# Antibody mutations at a basic, helical site on a DUF1259 protein

A surface rich in arginine and lysine poses a problem of compensation: a binder that covers these charges must replace the water it strips from them, while also fitting the nonpolar patches in between. This mostly helical site on a DUF1259 domain-containing protein is such a surface, and the binder is an antibody Fv.

Target: MPKKASLCKQFSRIIRGQSGFAGGKCVATINRNQIKATILGKRFRVTSSFSFESLNQKTGKALCLGRAAFLQKEVNPFISAIRKQGIRVSSIRNEWLFDRPRLIYVNMEAVDKPLAFARKVRRALDAIPS

Starting Fv: VH: QVQLQESGPGLVKPSETLSLTCTVSGFSVDDYSLHWVRQAPGKGLEWLGVIDNPDSTEYNTPFTSRLTISVDTSKNQFSLKLSSVTAADTAVYYCARDSDSALDHWGQGTLVTVSS VL: EIVLTQSPDFQSVTPKEKVTITCRASQSVFKLLHWYQQKPDQSPKLLIKHASTLASGIPSRFSGSGSGTDFTLTINSLEAEDAATYYCQQDFITPLTFGQGTKLEIK

In silico complex, binder last:
Amino acid sequence: MPKKASLCKQFSRIIRGQSGFAGGKCVATINRNQIKATILGKRFRVTSSFSFESLNQKTGKALCLGRAAFLQKEVNPFISAIRKQGIRVSSIRNEWLFDRPRLIYVNMEAVDKPLAFARKVRRALDAIPS
Amino acid sequence: QVQLQESGPGLVKPSETLSLTCTVSGFSVDDYSLHWVRQAPGKGLEWLGVIDNPDSTEYNTPFTSRLTISVDTSKNQFSLKLSSVTAADTAVYYCARDSDSALDHWGQGTLVTVSS
Amino acid sequence: EIVLTQSPDFQSVTPKEKVTITCRASQSVFKLLHWYQQKPDQSPKLLIKHASTLASGIPSRFSGSGSGTDFTLTINSLEAEDAATYYCQQDFITPLTFGQGTKLEIK
Repeated sequence: MPKKASLCKQFSRIIRGQSGFAGGKCVATINRNQIKATILGKRFRVTSSFSFESLNQKTGKALCLGRAAFLQKEVNPFISAIRKQGIRVSSIRNEWLFDRPRLIYVNMEAVDKPLAFARKVRRALDAIPS
Repeated sequence: QVQLQESGPGLVKPSETLSLTCTVSGFSVDDYSLHWVRQAPGKGLEWLGVIDNPDSTEYNTPFTSRLTISVDTSKNQFSLKLSSVTAADTAVYYCARDSDSALDHWGQGTLVTVSS
Repeated sequence: EIVLTQSPDFQSVTPKEKVTITCRASQSVFKLLHWYQQKPDQSPKLLIKHASTLASGIPSRFSGSGSGTDFTLTINSLEAEDAATYYCQQDFITPLTFGQGTKLEIK
């Protein structure tokens, strides 16, 4: 039987993010180091995070959330792909007043098996044109 | 070096259960999603299902009532059971590893014939 | 279910020629399409992932292109060892599906 920490490692591997597990919550963090961003002229590390928590041991389902940063041209392709995966989008927004380049943040939510959610997120991220 | 190898009986009687095991080396079954794919003689490839861990599986729609995929971490193996087989289930069965959303390593395949 | 239709089903080709195989999806799979090579009596081998990325160890004469519904596998200078059946496979929505295959033979 996989444990929650092992499940978080698998979740983060599928997402291709750095894993962190604490307090019953798993977070996979993607760093987009290739984006050289600033806010108010200061360097800013662009990150996206995806998480699961409140795992139901009987169903294997958890609350799965995402907060991801995108360049403007990436947003619509990502939204199209993530919605076709059946994941709800809860917000699309500017986050910072003075970012360069412009970053758009997308929040998303689902109740799903964590690894199924991770696969759906990875597929939507991979749908974005390189 | 990553390797996958299917094993199990090559002949199964109709209405019985087809049972196969995939033994892997060079990686842990805990670290990858693992798939079964089959190919009827002279035909194309058909995806059967995937297992991520003992509690996370997904099956192709026609097989949801007959197919069970399971994993045994202590033996570094995963398995397939297909119940109520018919001649239509005669195929080469492959196990495969999912890495980066593609099936990057496959077993050699094992032919299973369903015949009286 | 996403249906993948390959063209042609069969092609007899001369060595050193350029070969093009197409795969059409019944709905958009974005770039989540992979190509496999299967030689007689062998298991499939991953050639191209995500429409255009060459898998490790695959010769550069193989290339892939496309997105959405229309995809192409190209072999720029066919070699005798490329005689095989080629399959496209989508990984956007389960169930995962394969095209019906394209068999290449050497003249």

All structures and mutational effects described here are inferred by computation, and none is measured. Numbering is sequential along each chain. Binder residues are labelled VH or VL, and unlabelled residues belong to the target. Each mutant is made from, and compared with, the best design so far, called the parent.

## CDR-L1 and the target's C-terminus

Under VL K31R, interaction with the target is predicted to be strongly favoured. VL Lys31 hydrogen-bonds to Ser130 and the backbone of Ile128, whereas the arginine bonds to the backbones of Asp126 and Ile128. Its broad guanidinium group probably bridges carbonyls at the helix end better than a single amine can. Although VL Asp91 loses its salt bridge to Arg123, this mutant becomes the parent.

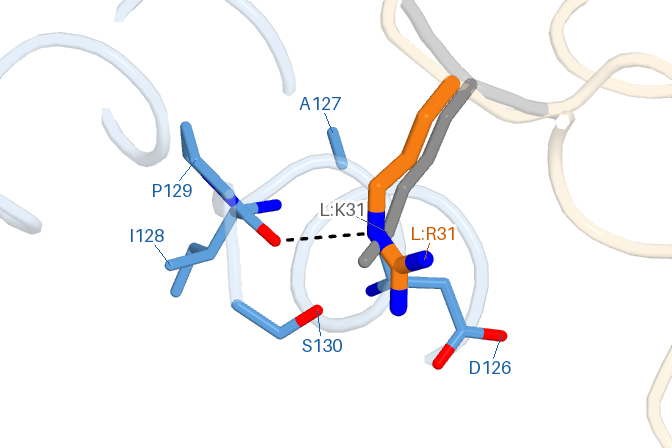
VL K31R beside target Asp126 to Ser130, with the old side chain in grey, the new one in orange and target residues in blue. These views use one predicted model apiece and draw its polar contacts as dashes; the discussion ignores those that don't recur across predictions.

## CDR-H1 and the light-chain contacts

If VH S33W goes ahead, the parent is expected to remain much the better binder. VH Ser33, in CDR-H1, only grazes Arg13 and Ile14, and the mutant has no reliable modelled pose. The site may lack room for an indole ring.

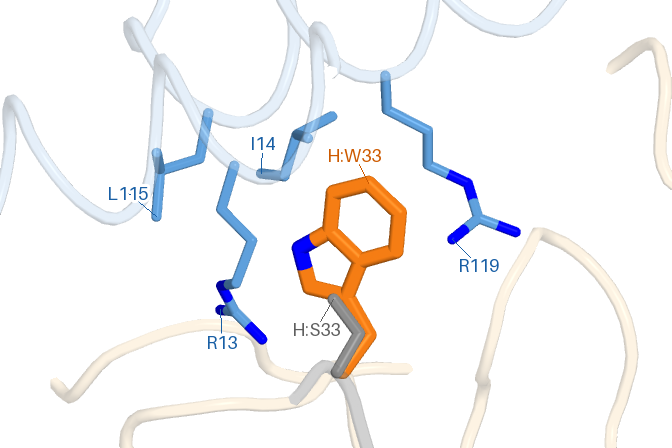
VH S33W with target Arg13, Ile14, Leu115 and Arg119.

The predicted affinity of the VH D31K, VL F30A double mutant is far lower than the parent's. In the parent, VH Asp31 makes a backbone hydrogen bond to Arg13, and VL Phe30 lies against Ser80, Ala81, Lys84 and Ala127. The mutant cannot be placed with confidence. A positive charge near Arg13, the missing ring, or both could be responsible.

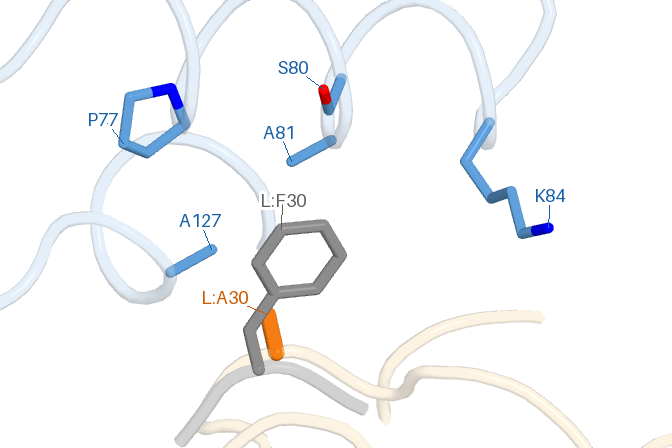
VL F30A with target Ser80, Ala81, Lys84 and Ala127.

With VL R31I, the binder's modelled hold on the target is much looser. No dependable pose emerges, but an isoleucine side chain cannot donate the hydrogen bonds that arginine makes to the backbones of Asp126 and Ile128, which plausibly explains the loss.

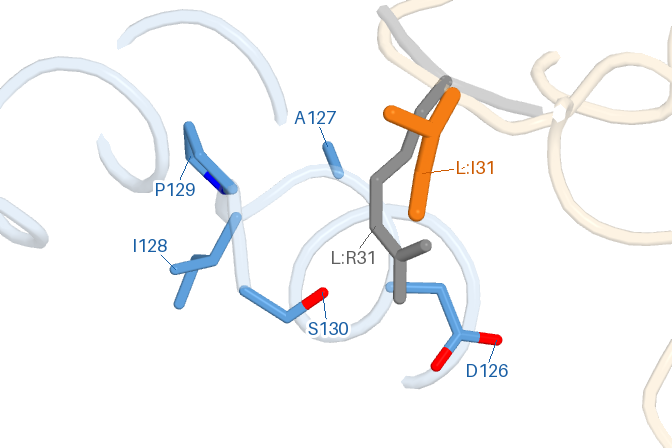
VL R31I, laid onto the parent's pose, beside target Asp126 to Ser130.

Under VL L32T with VL T94I, binding is predicted to be strongly disfavoured. In the parent, VL Leu32 rests on Arg123, Asp126 and Ala127, while VL Thr94 in CDR-L3 just reaches Arg123. The mutant's placement is uncertain. Threonine may be too short to replace leucine, and isoleucine offers Arg123 no polar partner, but the two effects cannot be separated.

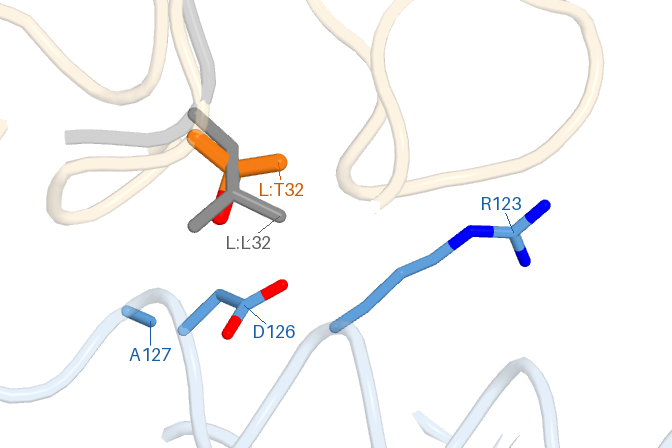
VL L32T with target Arg123, Asp126 and Ala127.

If VH S33Y is introduced, the parent is predicted to bind far better than the mutant. Serine's glancing contact with Arg13 and Ile14 again gives way to an unresolved complex. Tyrosine retains a hydroxyl yet fares like tryptophan, which points to bulk as the difficulty.

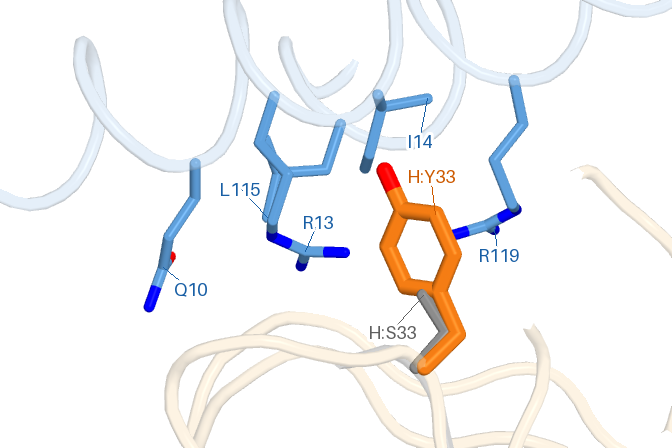
VH S33Y, laid onto the parent's pose, with target Gln10, Arg13 and Ile14.

Computed affinity for the VL R31S, VL T94I mutant is far below the parent's. No pose is trustworthy, though serine is probably too short to reach the backbones of Asp126 and Ile128. That reading agrees with VL R31I, but the isoleucine near Arg123 may also contribute.

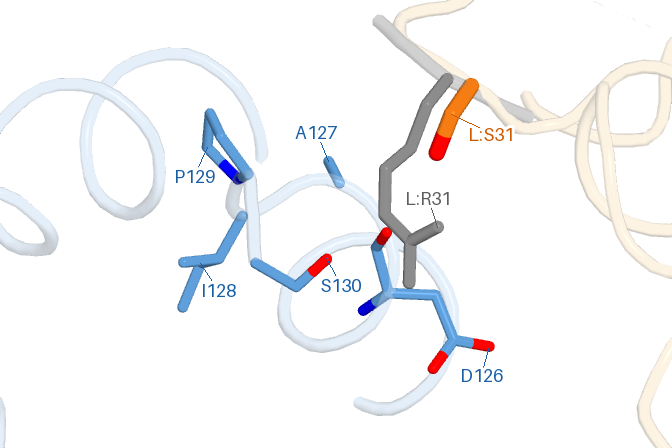
VL R31S beside target Asp126 to Ser130.

The next change is VH D30S with VL F30W, and its predicted effect is a much looser hold. The parent's VH Asp30 makes a backbone hydrogen bond to Gln10, and its VL Phe30 covers the patch around Ala81 and Ala127. Tryptophan may overfill that patch, but without a credible pose or single mutants the cause stays open.

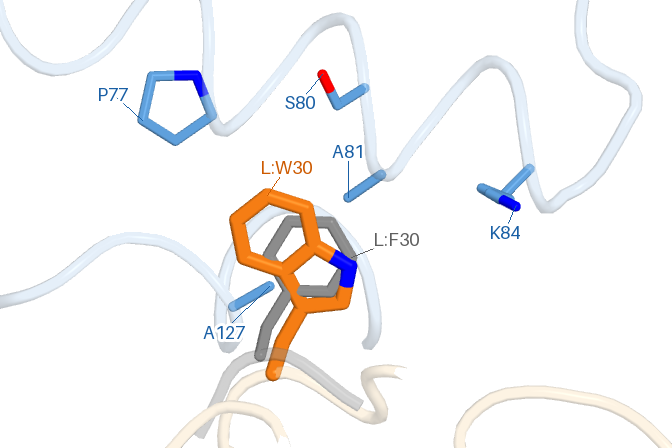
VL F30W with target Pro77, Ser80, Ala81, Lys84 and Ala127.

## CDR-H1 and CDR-H2 around Gln10 and Arg13

Under VH D30E with VH N53A, the modelled interaction is strongly favoured. VH Glu30 keeps the backbone hydrogen bond to Gln10, and in CDR-H2 the hydrogen bond from VH Asn53 to Gln10 becomes a backbone one with alanine. Nearby, VH Asp52 gives up packing against Leu115 and gains a salt bridge to Arg13. New hydrogen bonds join VH Ser56 to Arg119 and VH Ser101 to Asp126. The loops may settle more snugly against the target, although neither mutation can be credited alone. Both are carried forward.

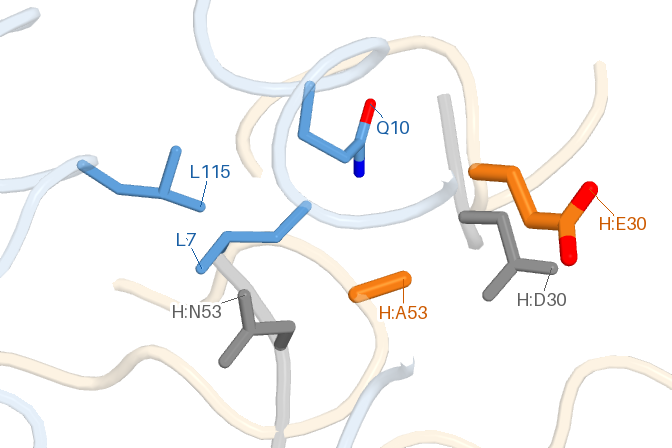
VH N53A and VH D30E with target Leu7, Gln10 and Leu115.

If VH D31S and VH S33F go ahead, the new parent is expected to be by far the better binder. Both original residues meet Arg13, VH Asp31 through a backbone hydrogen bond and VH Ser33 only marginally. The mutant has no well-defined pose. This fits the other aromatic replacements of VH Ser33, though removing an acid beside Arg13 may add to the cost.

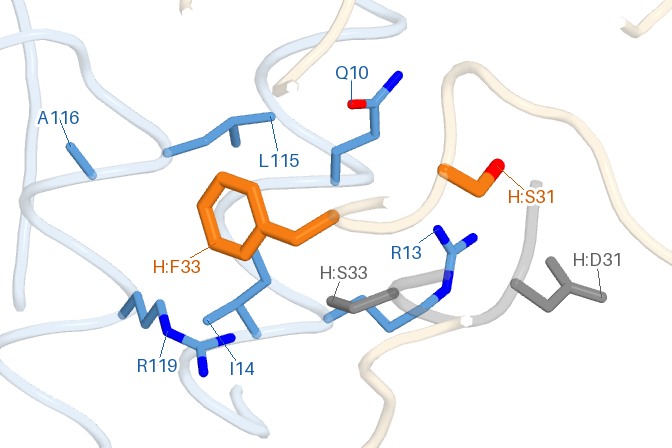
VH S33F and VH D31S with target Gln10, Arg13, Ile14 and Arg119.

## CDR-L3 and CDR-H3

Predicted affinity for the VL D91S, VL T94D mutant is higher than the parent's. VL Ser91 preserves the backbone hydrogen bond to Arg123, and VL Asp94 turns threonine's faint contact into a salt bridge with that arginine. In effect the pair moves a carboxylate along CDR-L3, apparently to a better position. Elsewhere, Lys113 gains a backbone hydrogen bond with VH Thr57 and a salt bridge with VH Glu58, while VH Ser101 loses its bond to Asp126 and VL Leu32 its packing against Ala127. This mutant becomes the parent.

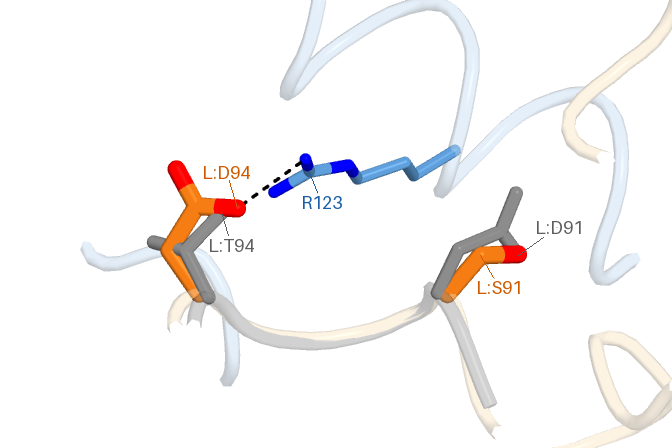
VL D91S and VL T94D with target Arg123.

Under VH D98E, binding is predicted to be essentially unaffected. Neither acid at this CDR-H3 position makes a lasting target contact, so the extra methylene probably matters little. The parent is retained.

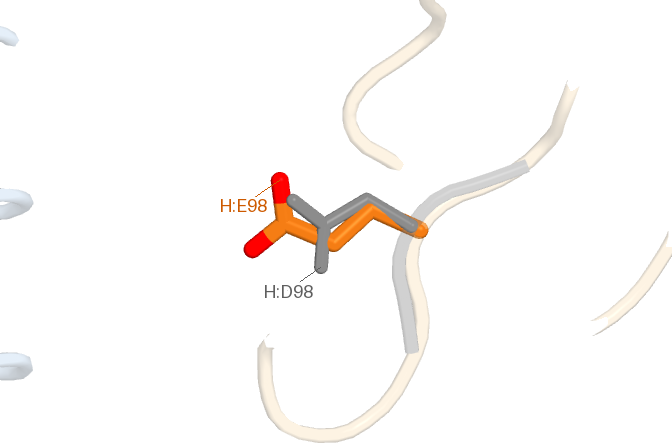
VH D98E, with no target residue close enough to be drawn.

If VH S101L goes ahead, the parent is expected to be roughly matched as a binder. Serine only brushes Asp126, whereas leucine packs against Arg122, Arg123 and Asp126. VL Arg31 also gains contact with Ala127, and VH Asp100 no longer lies close to the like-charged Asp126. These contacts do not explain the neutral result, and the mutation is not kept.

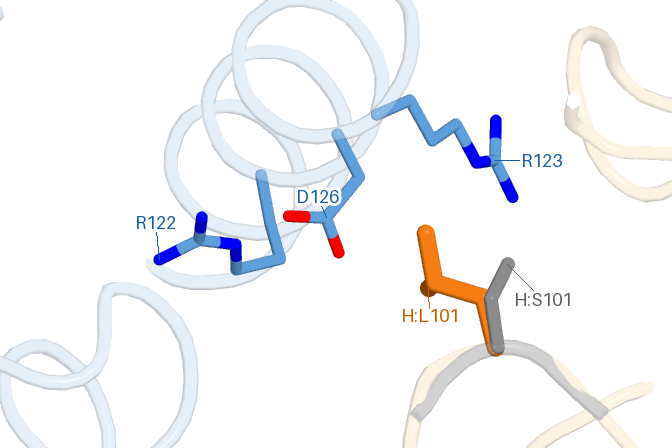
VH S101L with target Arg122, Arg123 and Asp126.

## Nonpolar side chains of CDR-L1 and CDR-L3

The computed affinity of the VH Y32N, VL F30I mutant is far lower than the parent's. At VH position 32, both residues merely skim Arg13. VL Ile30 keeps phenylalanine's contacts with Ala81 and Ala127 but loses Ser80 and Lys84, and VL Phe92 stops packing against Gln85. Reduced light-chain packing seems to outweigh a separation of VH Asp100 from Asp126, although the VH mutation may carry its own cost.

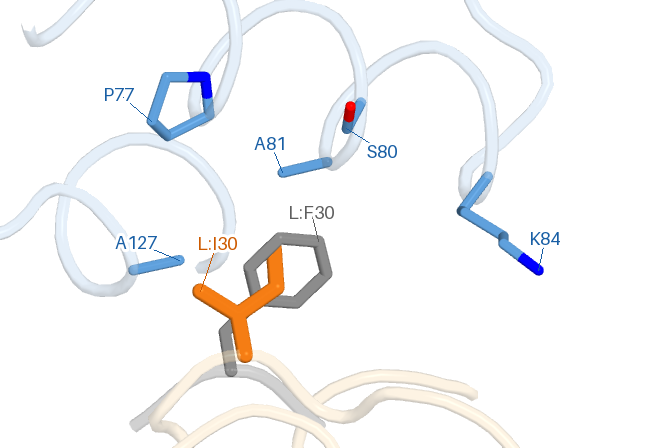
VL F30I with target Ser80, Ala81, Lys84 and Ala127.

With VL L32G, the predicted hold on the target is looser. Leucine's contacts with Arg123 and Asp126 disappear, as do the bonds from VL Arg31 to the target backbone and the packing of VL His50 against Asp126. VL Phe92 gains contact with Arg123, without making up the difference. The leucine therefore appears to position its neighbours as well as touch the target.

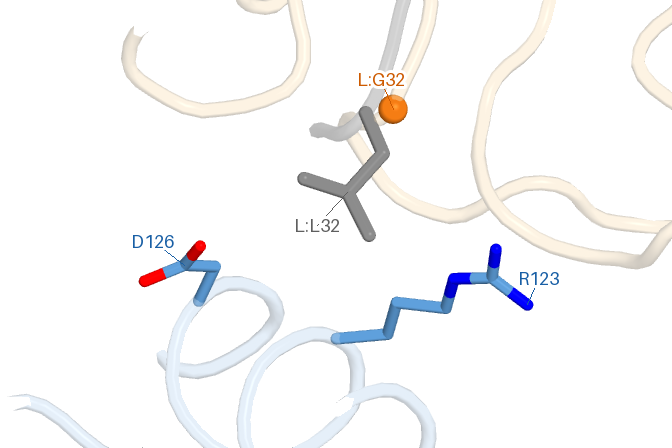
VL L32G with target Arg123 and Asp126.

Under VL L32E with VL F92Y, interaction is predicted to be strongly disfavoured. In the parent, VL Leu32 lies against Arg123 and Asp126, and VL Phe92 covers Ala81, Lys84 and Gln85, with a backbone hydrogen bond to the last. The mutant's pose is unresolved. Glutamate may repel Asp126, or the added hydroxyl may be hard to bury.

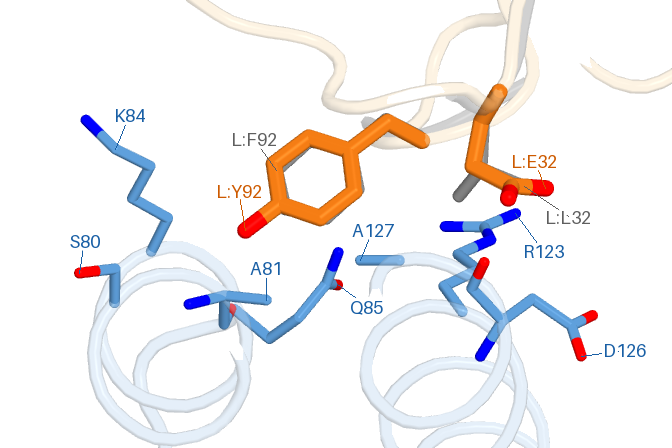
VL F92Y and VL L32E, laid onto the parent's pose, with target Ala81, Lys84, Gln85, Arg123 and Asp126.

## The whole interface

The best design carries VH D30E and N53A with VL K31R, D91S and T94D, and is predicted to bind far better than the starting Fv, in a confidently modelled pose.

Final Fv: VH: QVQLQESGPGLVKPSETLSLTCTVSGFSVEDYSLHWVRQAPGKGLEWLGVIDAPDSTEYNTPFTSRLTISVDTSKNQFSLKLSSVTAADTAVYYCARDSDSALDHWGQGTLVTVSS VL: EIVLTQSPDFQSVTPKEKVTITCRASQSVFRLLHWYQQKPDQSPKLLIKHASTLASGIPSRFSGSGSGTDFTLTINSLEAEDAATYYCQQSFIDPLTFGQGTKLEIK

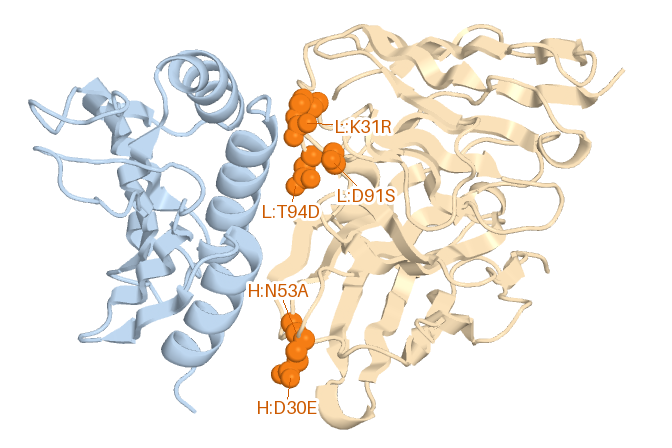
The final complex, with the target in pale blue, the binder in pale orange and side chains that differ from the start as orange spheres.

The predictions favour acids placed to meet the target's basic residues: VH Asp52 at Arg13 and Arg119, VH Glu58 at Lys113 and Arg119, VH Asp100 at Arg16, and VL Asp94, introduced with VL Ser91, at Arg123. They also favour VH Glu30 together with VH Ala53 beside Gln10. The clearest single preference is arginine at VL position 31, donating hydrogen bonds to the target's C-terminal backbone. Around it, VL Phe30, Leu32 and Phe92 supply nonpolar packing, although only the leucine is tested alone.

The predictions argue against aromatic bulk in place of VH Ser33, short or nonpolar replacements for VL Arg31, and trimming VL Leu32. Less directly, they argue against resizing VL Phe30. Extra packing at VH position 101 brings no predicted gain, so the kind and placement of a contact appear to matter more than simply touching more of the target.